Nanobody variants against an Smr domain-containing protein

Target, an Smr domain-containing protein from Betaproteobacteria: MNPSPMSWDIGADIEDEQSFLRGGVNPDLLRKLRRGQWTIQAELDLHHHTQDEAHEALSEFVRTARVADWRCVRIVHGKGLSSHMKIPVLRGKVRRWLQQKEEVLAYCEPRPNGGGSGAVLVLLRGAK

Starting nanobody, numbered sequentially along the chain: EVQLVESGGGLVQAGGSLRLSCVASGITISGNVMAWYRQPPGNERDWVATIAPTLTFYADSVKGRFTVSRDNAKNTLYLQMNSLEPEDTATYYCWDYDAEIWGQGTLVTVSS

Backbone model:
Amino acid sequence: MNPSPMSWDIGADIEDEQSFLRGGVNPDLLRKLRRGQWTIQAELDLHHHTQDEAHEALSEFVRTARVADWRCVRIVHGKGLSSHMKIPVLRGKVRRWLQQKEEVLAYCEPRPNGGGSGAVLVLLRGAK
Amino acid sequence: EVQLVESGGGLVQAGGSLRLSCVASGITISGNVMAWYRQPPGNERDWVATIAPTLTFYADSVKGRFTVSRDNAKNTLYLQMNSLEPEDTATYYCWDYDAEIWGQGTLVTVSS
């Protein structure tokens, strides 16, 4: 179908497994998000949450974002690098939950100074 | 019939405090996302604060001065406003996200 395009600028739009862009959304939005070109308007910290608590808090946060008309937010979930198999890992679950919410247009991993693999930057639909 | 009724507005001197109430009837607010908005004279309605079952958030202009809370036994949402400034002069409205209804508003006037 589409061959590897020669127009790929290595390092500009490299796909990674921790990024998401909703179908039909302009790819430039994800690129701008990765480059920090959106003001982060709010943060949700899930560090002290169980999985069920984190799921509910995320749902509340997305609803709050609609009320407050926030476009770009950060969610801190921890790196999930525990070597102990009994500790829940929120990193992947948060990303899965975000993909299920129609309000979410894109997400990506922030730069290291913005939380790195311990957080996710999220771009939301505007209320209008 | 579902209804939100704000009260507690009035005239207050700069630096003062005021507590607004929003009494809900026809719905139970304990599980809902509720918010306070304000509309300054001649301006658009601005978001002030949101309370959800486990979270609260504030506009930057009111952080540290305003506190949103609710009393589930009285089915009432509150906004405690401290260190009021003339720029806080507005009609304050409560809003229930889940019911999609507004209250009638209560006027707060902060004099210098």

All structures here are computer models, and the effects on binding are predicted from their interfaces, not measured.

1. With threonine in place of the nanobody's Ala52 (CDR2) and phenylalanine in place of Tyr97 (CDR3), predicted affinity is lower than for the starting design, which serves as the reference. Ala52 lies against the target's Glu60, while Tyr97 rests on target Arg63, Arg66 and Val67 and hydrogen-bonds to Arg66. Threonine adds bulk and phenylalanine lacks the hydroxyl, so either could be responsible. The candidate has no reliable pose to distinguish them.

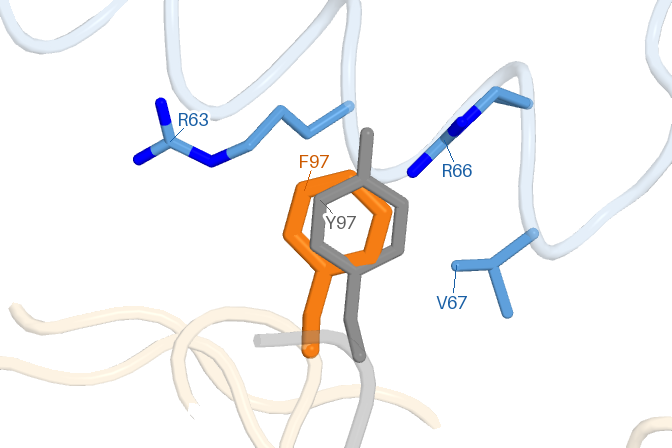
Phenylalanine in place of Tyr97 near target Arg63, Arg66 and Val67, with the old side chain gray, the new one orange and target residues blue. Here and below, any dashes link polar atoms that lie close in one sampled model; a bond that most other predictions lack is treated as absent in the text.

2. Valine in place of Phe57, in CDR2, is expected to hurt. In the reference, the ring sits against the target's Phe61, Thr64 and Trp70, a largely aromatic patch. Valine is also hydrophobic but is probably too short to cover this surface, although its contacts cannot be modelled with confidence.

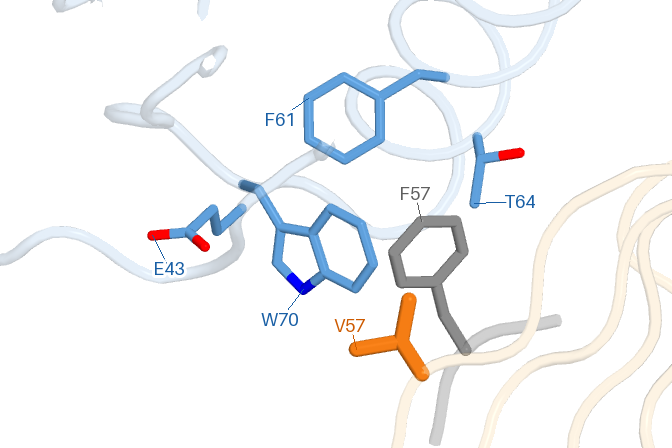
Valine in place of Phe57, with target Glu43, Phe61, Thr64 and Trp70.

3. When isoleucine stands in place of Ala35 (CDR1) and lysine in place of Thr54 (CDR2), the modelled interaction gets weaker. Ala35 only grazes the target's Val67, whereas Thr54 lies against target Glu60 and hydrogen-bonds to it through both side chain and backbone. Lysine might seem suited to an acidic neighbour, but no dependable pose emerges, and its effect cannot be separated from the added bulk at position 35.

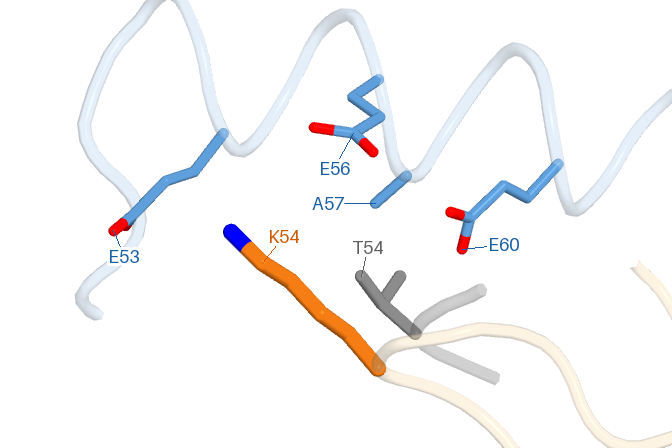
Lysine in place of Thr54, with target Glu53, Glu56, Ala57 and Glu60.

4. A candidate with threonine in place of Val33 (CDR1) and serine in place of Thr54 is predicted to bind more weakly. Val33 contacts the target's Arg63, and Thr54 its Glu60. Both changes give up a methyl group, so a loss of nonpolar contact is plausible. The pose is uncertain, however, and neither change is tested alone.

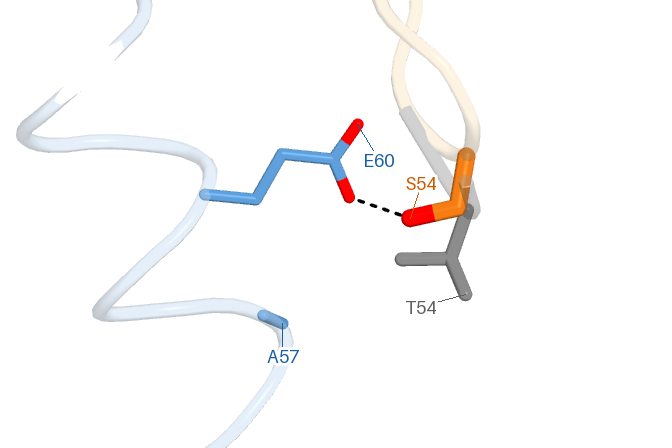
Serine in place of Thr54, with target Ala57 and Glu60.

5. Leucine in place of Thr54 makes the modelled interaction much stronger. The side-chain hydrogen bond to the target's Glu60 disappears, but the backbone one survives, and leucine extends along the target helix to meet Glu53, Glu56 and Ala57 as well. The neighbouring nanobody residue Leu55 no longer leans on Glu60. Covering the alanine and the nonpolar stems of the glutamates appears to be worth more than the hydroxyl. This candidate becomes the reference.

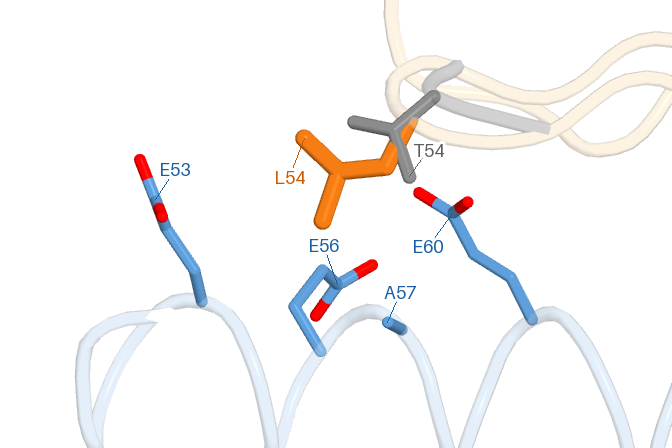
Leucine in place of Thr54, with target Glu53, Glu56, Ala57 and Glu60.

6. Predicted affinity is far lower with arginine in place of Leu55, in CDR2. The leucine nestles among the target's Leu44, Ala57 and Phe61, between a strand and the helix, while its backbone hydrogen-bonds to Glu60. A long, charged side chain probably fits this hydrophobic recess poorly, and the candidate cannot be placed reliably on the target.

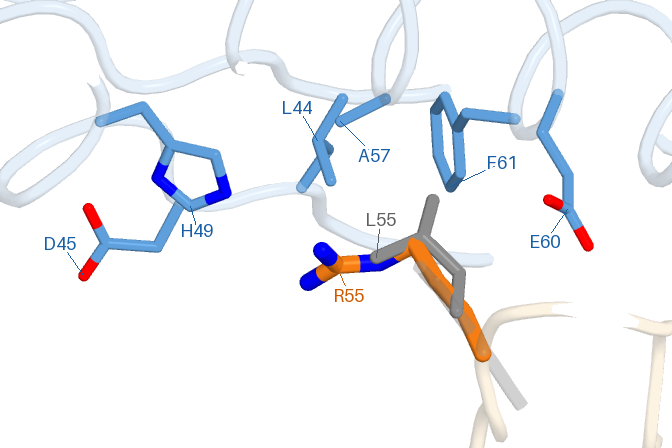
Arginine in place of Leu55, with target Leu44, Ala57, Glu60 and Phe61 among the residues drawn.

7. Glycine in place of Ala52, together with isoleucine in place of Leu55, is expected to hurt considerably. Glycine retains only a faint contact with the target's Glu60. Ile55 keeps the backbone bond to Glu60 and lies against Glu60 and Phe61, but misses target Leu44 and Ala57. The nanobody's Val33 also parts from target Arg63. Glycine may loosen the loop, though the loss could come from either change.

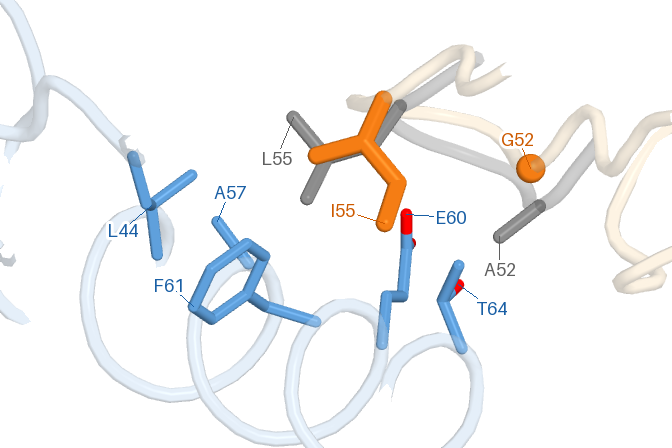
Isoleucine in place of Leu55 and glycine in place of Ala52, with target Leu44, Ala57, Glu60, Phe61 and Thr64.

8. With alanine in place of Phe57, the nanobody is predicted to bind much more weakly. A lone methyl group can hardly replace the ring's contacts with target Phe61, Thr64 and Trp70, and no trustworthy pose results. As with valine, the likely problem is an aromatic patch left uncovered.

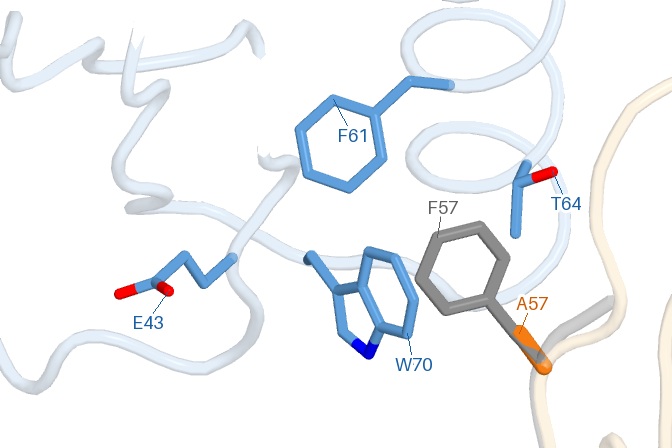
Alanine in place of Phe57, overlaid on the reference pose, with target Glu43, Phe61, Thr64 and Trp70.

9. The modelled interaction gets much weaker with phenylalanine in place of Leu55. The side chain remains hydrophobic, but a broad, rigid ring may not fit where leucine meets the target's Leu44, Ala57 and Phe61. The binding geometry is too uncertain to confirm this.

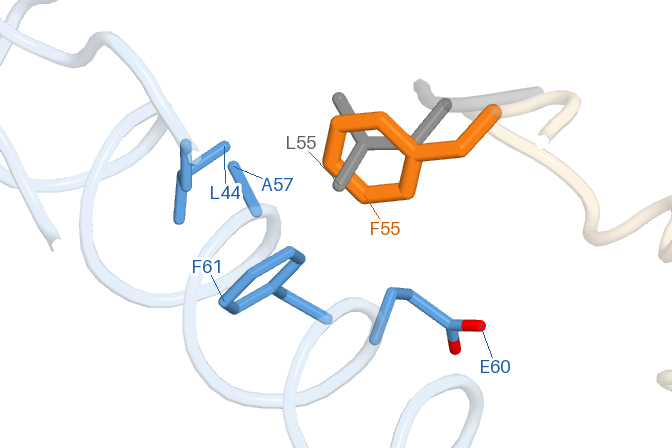
Phenylalanine in place of Leu55, with target Leu44, Ala57, Glu60 and Phe61.

10. Tryptophan in place of Asp98, in CDR3, leaves predicted affinity far lower. The aspartate forms a salt bridge with the target's Arg63, which a neutral indole cannot reproduce. Both the lost charge and the extra bulk could contribute, and the candidate has no well-defined pose.

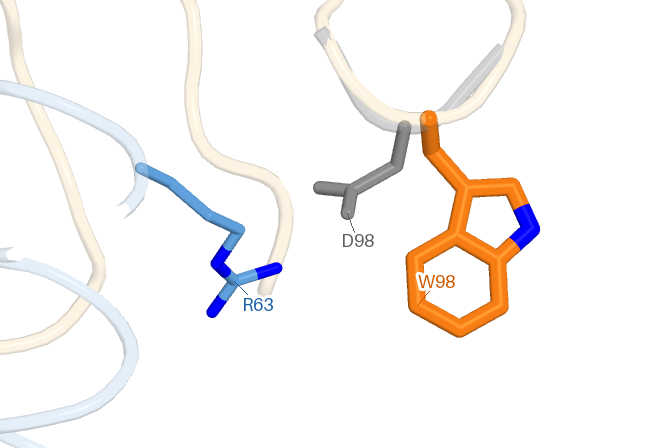
Tryptophan in place of Asp98, overlaid on the reference pose, with target Arg63.

11. Arginine in place of Pro53 (CDR2), combined with isoleucine in place of Leu55, is expected to help. Proline simply rests on the target's Glu60. Arginine lies along target Glu56, forms a salt bridge with it, and hydrogen-bonds to Glu60 through a backbone amide hydrogen that proline lacks. Ile55 gives up target Leu44 but contacts Ala57, Glu60 and Phe61, keeping its backbone bond. Elsewhere, the nanobody's Val33 reaches target Glu60 and its Phe57 reaches Glu43. The new polar bonds are a plausible source of the gain, but neither change is isolated. Both pass into the new reference.

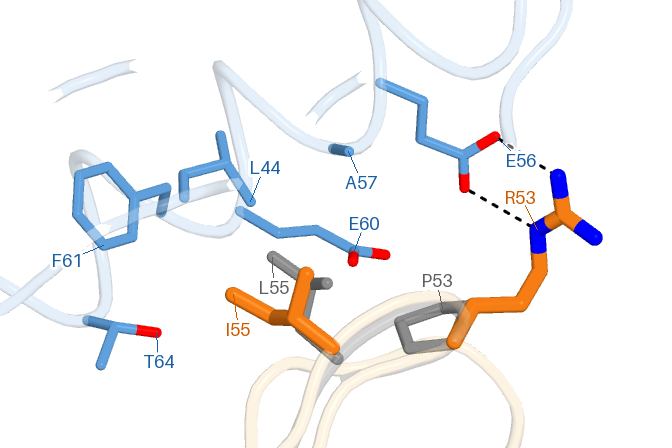
Arginine in place of Pro53 and isoleucine in place of Leu55, with target Leu44, Glu56, Ala57, Glu60, Phe61 and Thr64.

12. Given glutamine in place of Val33 and arginine in place of Leu54, the candidate is predicted to bind far more weakly. In the reference, Val33 touches the target's Glu60 and Arg63, and Leu54 covers its Glu53, Glu56 and Ala57. Both changes put polar groups where hydrocarbon made the contact, which may be costly despite the glutamates nearby. No reliable pose is available, and their separate effects are unknown.

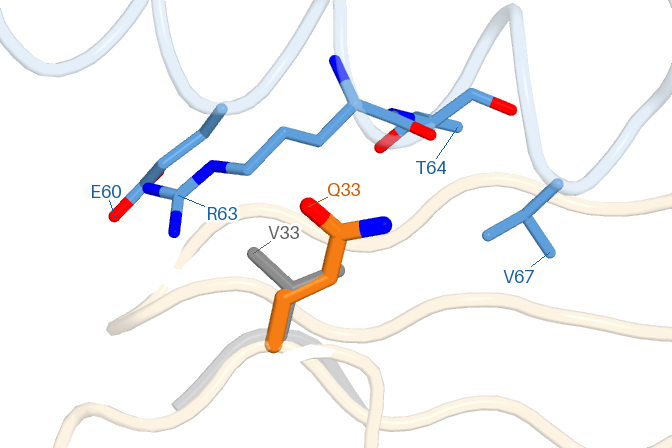
Glutamine in place of Val33, overlaid on the reference pose, with target Glu60, Arg63, Thr64 and Val67.

13. Asparagine in place of Asp98 is expected to hurt badly. The salt bridge to the target's Arg63 is lost, and Asn98 makes no lasting contact with the target. The nanobody also loses the backbone bond from Ile55 to target Glu60 and the contact of Phe57 with target Glu43. Since asparagine is nearly the size of aspartate, this result and the tryptophan one together point to a need for negative charge.

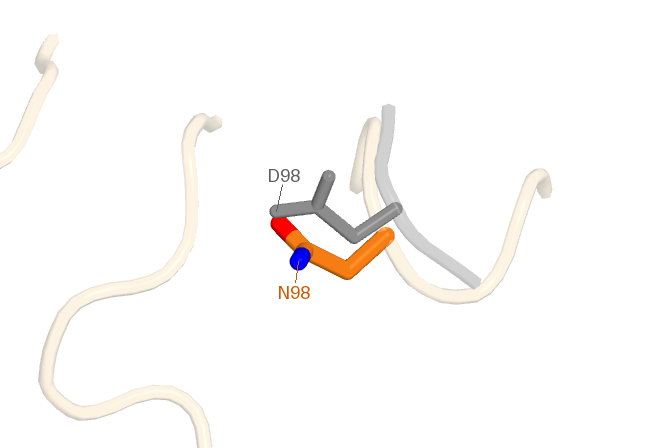
Asparagine in place of Asp98, with the reference nanobody overlaid on the new pose and no target residue near enough to draw.

14. Predicted affinity is higher with tryptophan in place of Val33. Valine reaches only the target's Glu60 and Arg63, whereas the indole spreads along the helix to Thr64 and Val67 as well, with hydrogen bonds to Thr64 and the Glu60 backbone. The nanobody's framework Trp47 gains contact with target Thr64. In exchange, framework Tyr37 loses its contact and hydrogen bond with target Val67, and Ile55 leaves target Phe61. A broad ring that can also hydrogen-bond seems to outweigh these losses, and the change is carried into the reference.

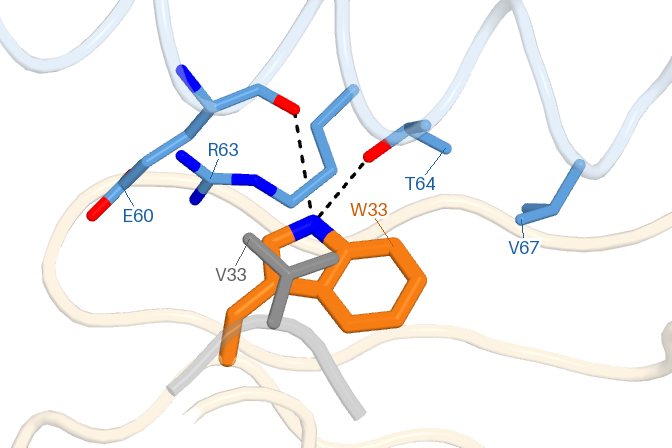
Tryptophan in place of Val33, with target Glu60, Arg63, Thr64 and Val67.

15. With aspartate in place of Phe57, the modelled interaction gets far weaker. The ring that meets the target's Glu43, Phe61, Thr64 and Trp70 gives way to a small carboxylate, and the pose becomes unreliable. Repulsion from Glu43 may contribute, but the feature shared with the valine and alanine candidates is the missing ring.

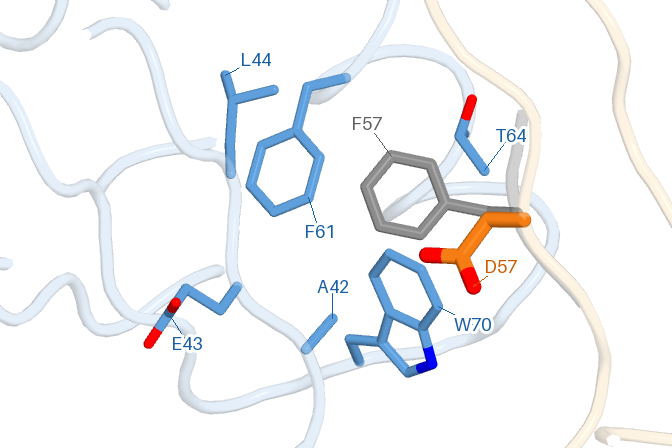
Aspartate in place of Phe57, overlaid on the reference pose, with target Glu43, Phe61, Thr64 and Trp70 among the residues drawn.

16. Phenylalanine in place of Ile55 is predicted to make the nanobody bind much more weakly. The ring keeps contact with the target's Ala57 and reaches Leu44, but both the side-chain contact and the backbone bond to Glu60 vanish. The nanobody's Leu54 also lifts off target Glu56 and Ala57, and its Trp47 off Thr64. The bulkier residue probably displaces CDR2, consistent with candidate 9, and the reference stays unchanged.

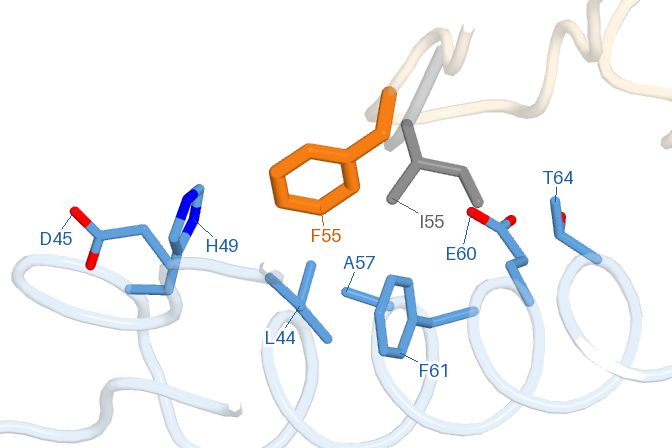
Phenylalanine in place of Ile55, with target Leu44, Ala57, Glu60 and Phe61 among the residues drawn.

The best design overall is candidate 14, which carries Trp33, Arg53, Leu54 and Ile55. Its interface is modelled with confidence, and its predicted affinity is far higher than that of the starting nanobody.

Final sequence: EVQLVESGGGLVQAGGSLRLSCVASGITISGNWMAWYRQPPGNERDWVATIARLITFYADSVKGRFTVSRDNAKNTLYLQMNSLEPEDTATYYCWDYDAEIWGQGTLVTVSS

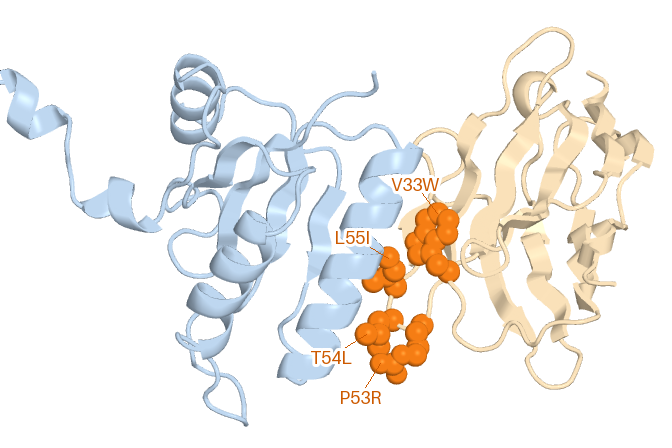
The whole final complex, with the target pale blue, the nanobody pale orange and side chains that differ from the start as orange spheres.

The predictions favor a binder that follows the target's helical face from Glu53 to Ala68. Target Glu60 is central, accepting backbone hydrogen bonds from nanobody residues 53 to 55 and touching Ala52. On the nanobody, the models favor leucine at 54 to cover target Glu53, Glu56 and Ala57, and a branched aliphatic residue at 55. Arginine at 53 pairs with target Glu56, although it is tested only alongside Ile55. Aromatic rings carry much of the rest: Trp33 along the helix, Trp47 over target Thr64, Val67, Ala68 and Trp70, Phe57 on the patch around target Phe61 and Trp70, and Tyr97 against target Arg63. Aspartate is preferred at 98, apparently for its charge, although its salt bridge to Arg63 is not among the final model's contacts.

The predictions disfavor small side chains at nanobody position 57, arginine or phenylalanine at 55, and neutral replacements at 98. Changes at 35, 52 and 97, and polar replacements at 33 and 54, fare poorly too, but only ever appear in pairs, so the case against each is less certain.